Reading a minibinder interface mutation by mutation

The target is a leucine-rich repeat-containing N-terminal plant-type domain-containing protein from Lamiales, possibly just one domain of it: MIAYAFLTTIIAMSLSTDQTALLSLKQHITSDPFAAVSRNWTNSSSVCSWIGVTCSSRHHRVAALNLSHMSLSGTIPPQLGHLSFLVSLDLKSNLLSGAIPQVLEILIII

The starting design is a 74-residue minibinder: KIWVPIDLDFVAMKPNPDGPGSPERFKEVHIYLTLWVEVDSEEEAEAIYEEIEEAFDERRREAEEEEAALAAAQ

Here is the predicted structure of the unmutated complex.
């Protein structure tokens, strides 16, 4: 029982870190015409079931994020760099903007 | 001022989050992003794109040095 509770807590804390990073991205999106993020990315579901999100089977952490070709407007938050298991990021063909030094720091840290 | 799309297509290297016991010590991170920036001219946009590419090249060199240092420690 105690070991099960610790394991469940550790898994929840890891997904909470990924969830917080992705919700920061959702918060920075100002236009989502397909409602892919605004309707689907909710606290009521696992981040691993969110549109565009792929988790690793080994760690249950976000491994890939693909929101390409969704006409998203907004900015890229620094919290996106907290996805420490990410190996694929695809945000091309959107309308995202931002200051180059800020975006550069995020992309390099990933 | 004008808005220009800057397309980023980079492969970077990061320490494998599996830790030192994994068969791969580093993993490739594939990054694709279209970033719209407001610039004074297309010349400024080209300079920004070159700066970003150089920063990613520097990160790649740092990762290769870390990999080489770890290999030498074996």
């Amino acid at each position: 029982m105690i070991a099960y509770a610790f394991l469940t807590t550790i898994i929840a804390m890891s997904l909470s870190t990924d969830q917080t990073a992705l919700l920061s991205l959702k918060q920075h999106i100002t236009s989502d015409p397909f409602a892919a993020v605004s309707r689907n990315w909710t606290n009521s579901s696992s981040v691993c079931s969110w549109i565009g999100v792929t988790c690793s089977s080994r760690h249950h952490r976000v491994a890939a994020l693909n929101l390409s070709h969704m006409s998203l407007s907004g900015t890229i938050p620094p919290q996106l760099g907290h996805l420490s298991f990410l190996v694929s990021l695809d945000l091309k063909s959107n309308l995202l903007s931002g200051a180059i030094p800020q975006v550069l720091e995020i992309l390099i840290i990933i | 001022k004008i808005w220009v799309p800057i397309d980023l297509d980079f492969v970077a290297m990061k320490p494998n989050p599996d830790g030192p016991g994994s068969p791969e010590r580093f993993k490739e991170v594939h990054i694709y992003l279209t970033l719209w920036v407001e610039v004074d001219s297309e010349e400024e946009a080209e300079a920004i794109y070159e700066e970003i590419e150089e920063a990613f090249d520097e990160r790649r060199r740092e990762a290769e040095e870390e990999e080489a240092a770890l290999a030498a420690a074996q």

The site has a strand portion and a helical portion. The binder's second strand pairs with the target's backbone from V87 to L96, while the binder's helix covers the target's hydrophobic I100, L104, L107 and I108. Binder residues K14 to D18 lie against target loops. The structures here are modeled, so every effect on binding is a prediction.

Each round mutates the template, meaning the best design so far. Mutations are always in the binder.

Round 1 is F56Y, in the helix, where the phenylalanine rests against target L107. In terms of predicted binding, it is neither a gain nor a loss, and the template stays. The tyrosine holds no lasting contact, but binder I6 and F10 now reach target I100 and L104, which may compensate.

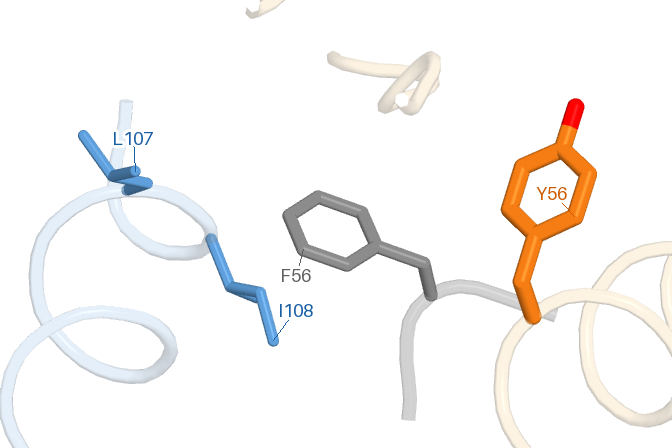
F56Y near target L107 and I108, with the old side chain gray, the new one orange and target residues blue. The close-ups each come from a single predicted structure, whose polar contacts are dashed; some don't hold up in repeat predictions, and the text doesn't count them.

Round 2 is P17W, replacing a loop proline that leans on target F85. As far as modeled binding goes, the mutation is neutral and is not kept. Tryptophan finds no stable partner despite its size, suggesting that the proline's contact contributes little.

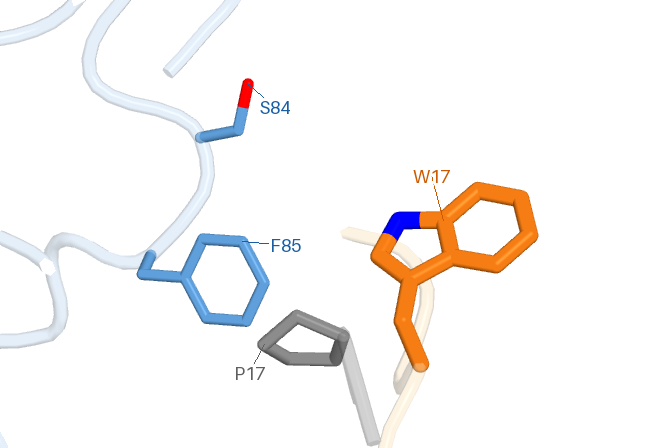
P17W with target S84 and F85.

Round 3 is H30E, in the second strand, where histidine forms backbone hydrogen bonds with target V87 and L89. Should the binder carry it, affinity is expected to rise sharply, and this design becomes the template. Glutamate keeps the same backbone bonds. Binder K14 and P17 settle against target S84, and K14 bonds to the backbone of target L83, while binder V37 and I52 leave target I100. The added negative charge may help seat the binder, but the glutamate's own contacts do not explain the gain.

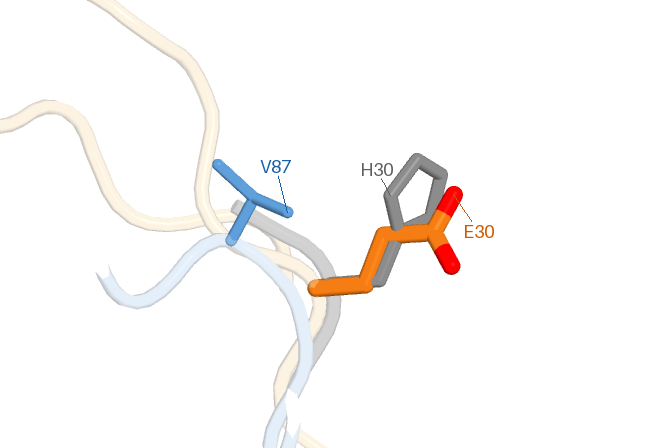
H30E beside target V87.

Round 4 is E67N, at a helix position with no regular target contact. Predicted binding is about level with the template, which stands. Asparagine also stays clear of the target, so this charge appears dispensable.

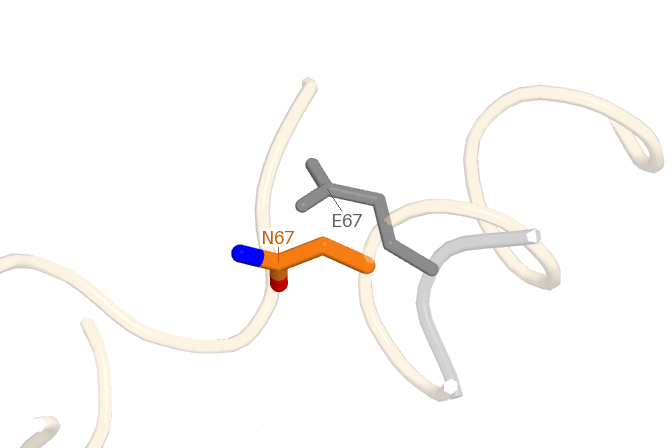
E67N, with no target residue close enough to draw.

Round 5 is A55L, enlarging a helix alanine that only grazes target L104. For modeled binding, the mutation is detrimental and is dropped. Leucine does lie against L104, but binder K14 and P17 lose touch with target S84. The extra bulk may nudge the binder, trading contacts at one end of the site for contacts at the other.

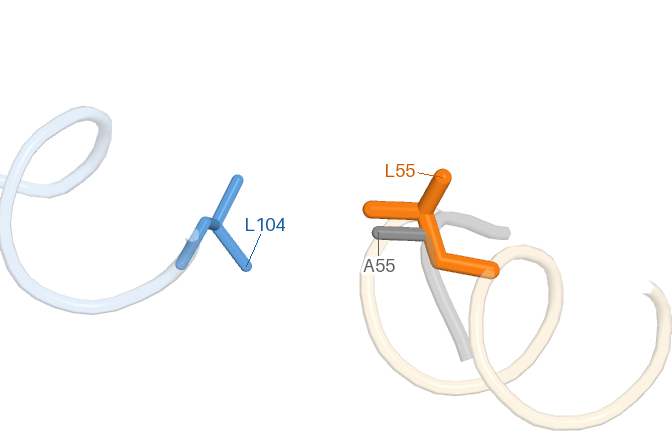
A55L next to target L104.

Round 6 is Y32N, in the second strand. The tyrosine lies against target D90 and K92, and its backbone bonds to target L89 and L91. With this mutation, affinity is expected to fall steeply, so the template holds. Asparagine retains those partners, and binder D9 gains a salt bridge to K92, but binder W3 leaves target S97 and binder F56 leaves target L107. Asparagine favors strands less than tyrosine does and offers less surface, so it probably supports the pairing less well.

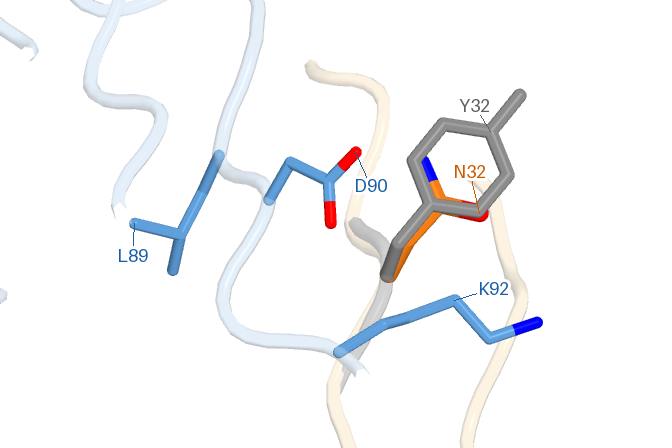
Y32N with target L89, D90 and K92.

Round 7 is I31R, replacing a strand isoleucine in light contact with target L89 and L107. In predicted binding, this is a long step backward, and it is discarded. Arginine presses against L89, the binder shifts on the target, and binder K14 loses its hydrogen bonds to the backbone of target L83, S84 and L86. A long, charged side chain probably fits badly among these leucines.

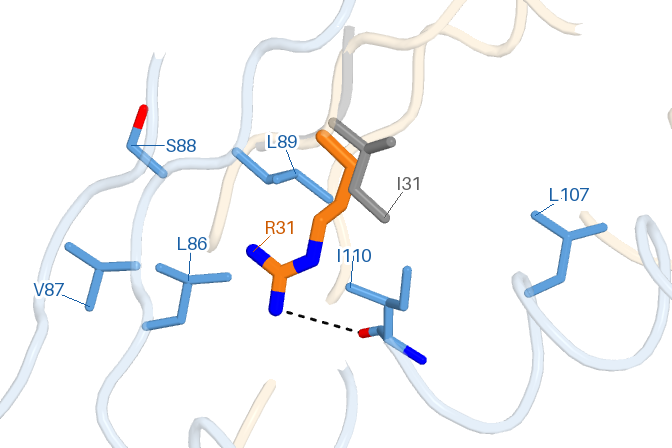
I31R amid target L86 to L89, L107 and I110.

Round 8 is E24P, at a loop position that does not engage the target. As far as computed binding goes, it is beneficial, and the template now carries H30E/E24P. Proline makes no lasting contact either. However, binder K14 moves from target L83 and S84 to bond with the backbone of target I106 and I110, while binder K27 takes over the bond to S84. Proline restricts its own backbone, so it may hold the loop in a shape that positions both lysines.

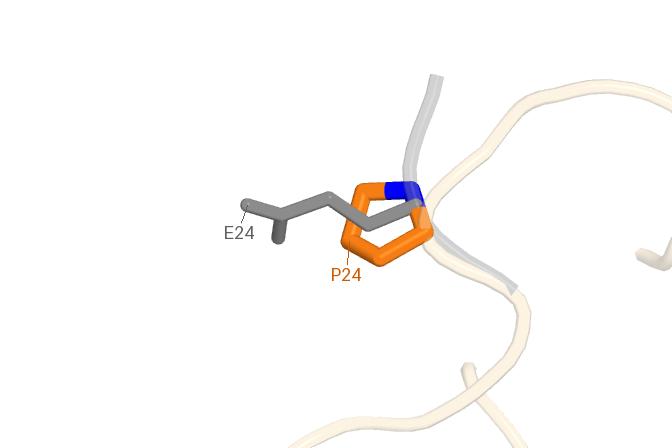
E24P, with no target residue near enough to show.

Round 9 applies Y32N to the updated template, where tyrosine has the same backbone bonds and still meets target D90 and K92. Should the binder carry it, modeled affinity falls, so tyrosine stays. Asparagine again keeps the local contacts and the D9 salt bridge reappears, but binder K14 loses its bonds to target I106 and I110. Two backgrounds now suggest that keeping the same partners cannot replace an aromatic, strand-favoring residue.

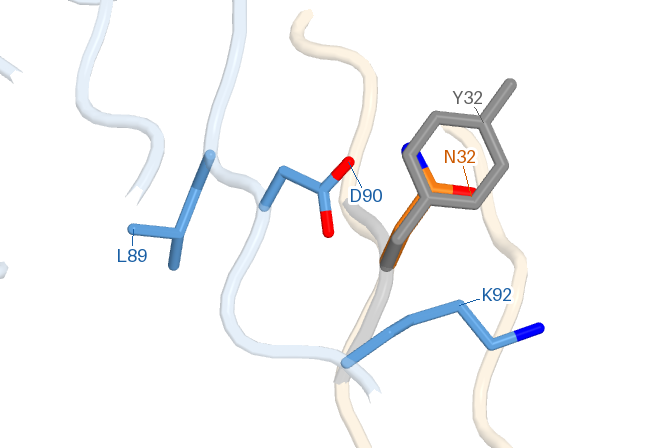
Y32N on the updated template, with target L89, D90 and K92.

Round 10 is K14Q, in the first strand, where lysine bonds to the backbone of target I106 and I110 and lies along I110. In terms of predicted binding, it is a step backward and is set aside. Glutamine touches target I109 but forms neither bond. Exposed carbonyls at a helix's C-terminal end welcome a positive charge, which likely favors lysine over the shorter, neutral glutamine.

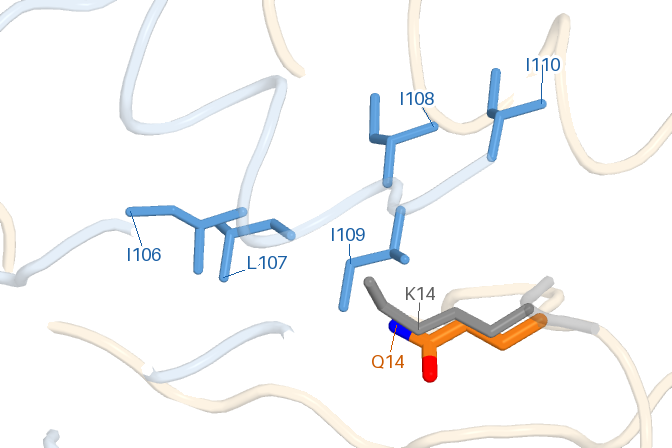
K14Q beside target I106 to I110.

Round 11 is E58R, reversing a charge on the binder's helix at a position with no persistent target contact. For computed binding, it is strongly detrimental, and the template is unchanged. Arginine gains no partner, while binder K14 loses its backbone bonds to the target and binder W3 leaves target S97. Disturbed charge balance within the binder is one possibility, though the contacts leave the cause open.

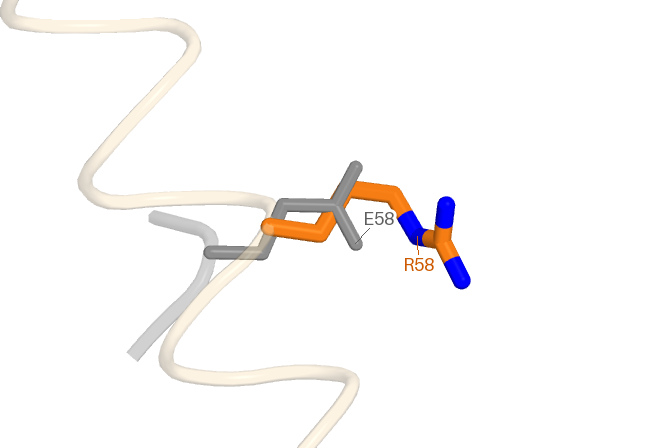
E58R, with no target residue within drawing range.

Round 12 is K27Y, in the second strand, where lysine bonds to the backbone of target S84 and L86. With tyrosine here, affinity is expected to drop, so lysine is retained. Tyrosine keeps the S84 bond and rests against target V87, but the L86 bond goes, as do binder K14's bonds to target I106 and I110. A flexible, positive side chain seems better able to bridge this loop's carbonyls.

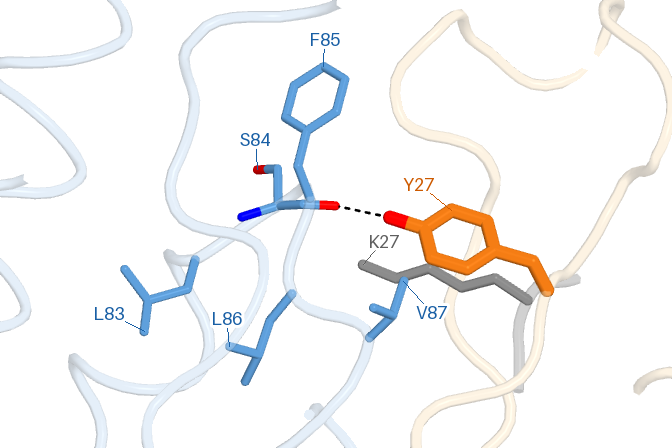
K27Y along target L83 to V87.

Round 13 is R25W, changing a loop arginine with no settled target partner. Predicted binding neither improves nor declines appreciably, and the template remains. Tryptophan stays unengaged too, a reminder that hydrophobic bulk needs a surface to cover.

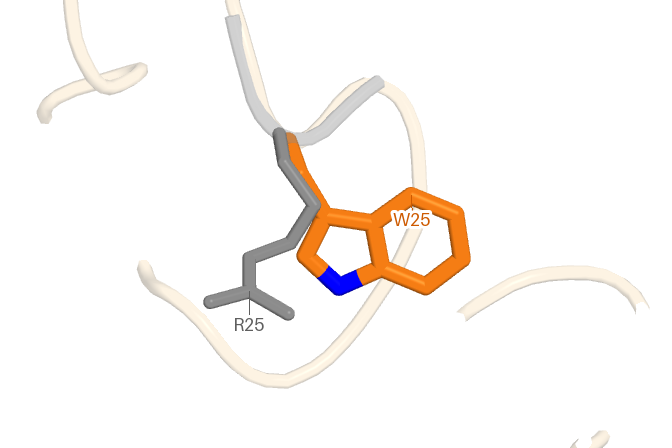
R25W, with no target residue close enough to appear.

Round 14 is K27G, removing the side chain that bonds to target S84 and L86. As far as modeled binding goes, it is detrimental and is not adopted. Glycine holds no contact, and binder K14 abandons its bonds to target I106 and I110 for target S84 to L86. Together with K27Y, this suggests that a lysine at 27 serves the target loop and frees K14 for the helix end.

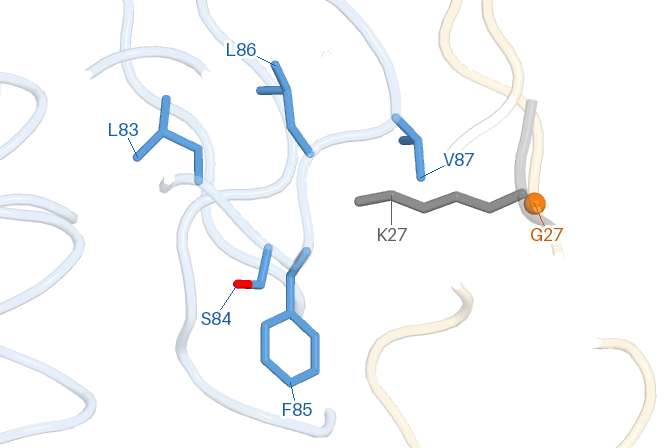
K27G along target L83 to V87.

Round 15 is I48E, in the helix, where isoleucine sits against target I100. Should the binder carry it, predicted affinity falls a long way, so the template is kept. Glutamate still touches I100, but binder K14 again loses its bonds to the target. Placing a carboxylate against a hydrocarbon side chain probably costs it water without supplying a polar partner.

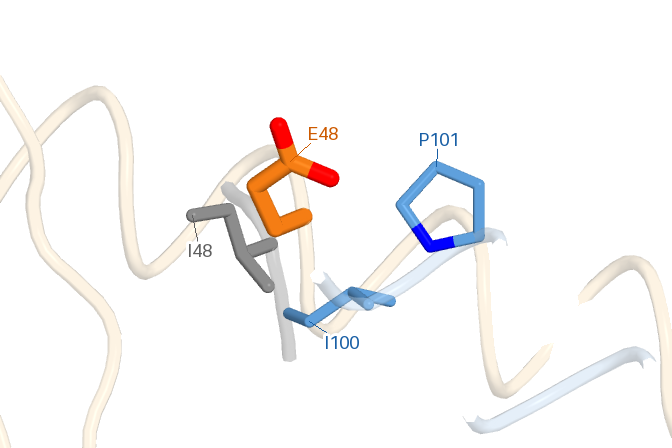
I48E near target I100 and P101.

Round 16 is I31K, where the template's isoleucine contacts target L107. In predicted binding, it is a major step backward and is not carried forward. Lysine reaches target L89, L107 and I110 and bonds to the L107 backbone, while binder K14 trades its bond to target I106 for one to I109. As with arginine, the added contacts probably cannot repay putting a charge in a hydrophobic spot.

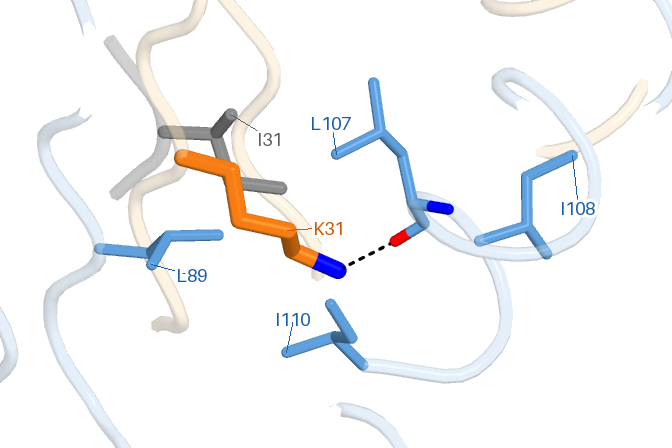
I31K among target L89, L107, I108 and I110.

The best design is H30E/E24P, predicted to bind far better than the start, with a confidently modeled interface: KIWVPIDLDFVAMKPNPDGPGSPPRFKEVEIYLTLWVEVDSEEEAEAIYEEIEEAFDERRREAEEEEAALAAAQ

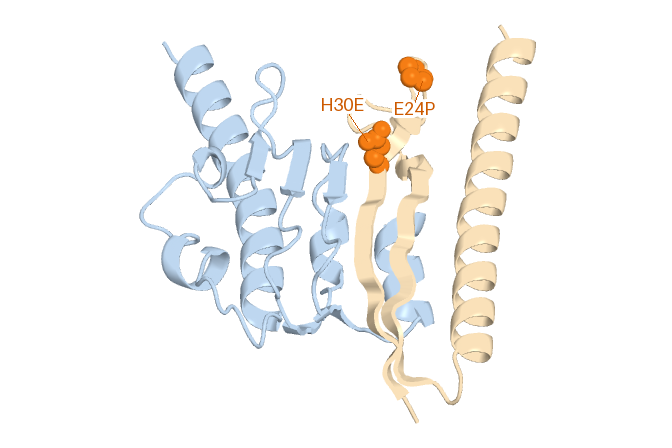
The final complex, with the target pale blue, the binder pale orange and the changed side chains as orange spheres.

For this target, the predictions favor a binder strand, positions 30 to 36, paired with the target's backbone from V87 to L96. Along it they prefer glutamate to histidine at 30, a hydrophobic residue at 31, and tyrosine over asparagine at 32. Binder I48, I52, F56 and R59 cover the target's helical face, with hydrophobic character favored at 48, alanine preferred to leucine at 55, and tyrosine tolerated at 56.

At the edge of the site, the models favor lysines that reach target backbone carbonyls: binder K14 for I106 and I110, and binder K27 for S84 and L86, apparently helped by proline at 24. They argue against charges at binder positions 31 and 48, against replacing either lysine, and against arginine at 58, even though that position has no lasting contact with the target.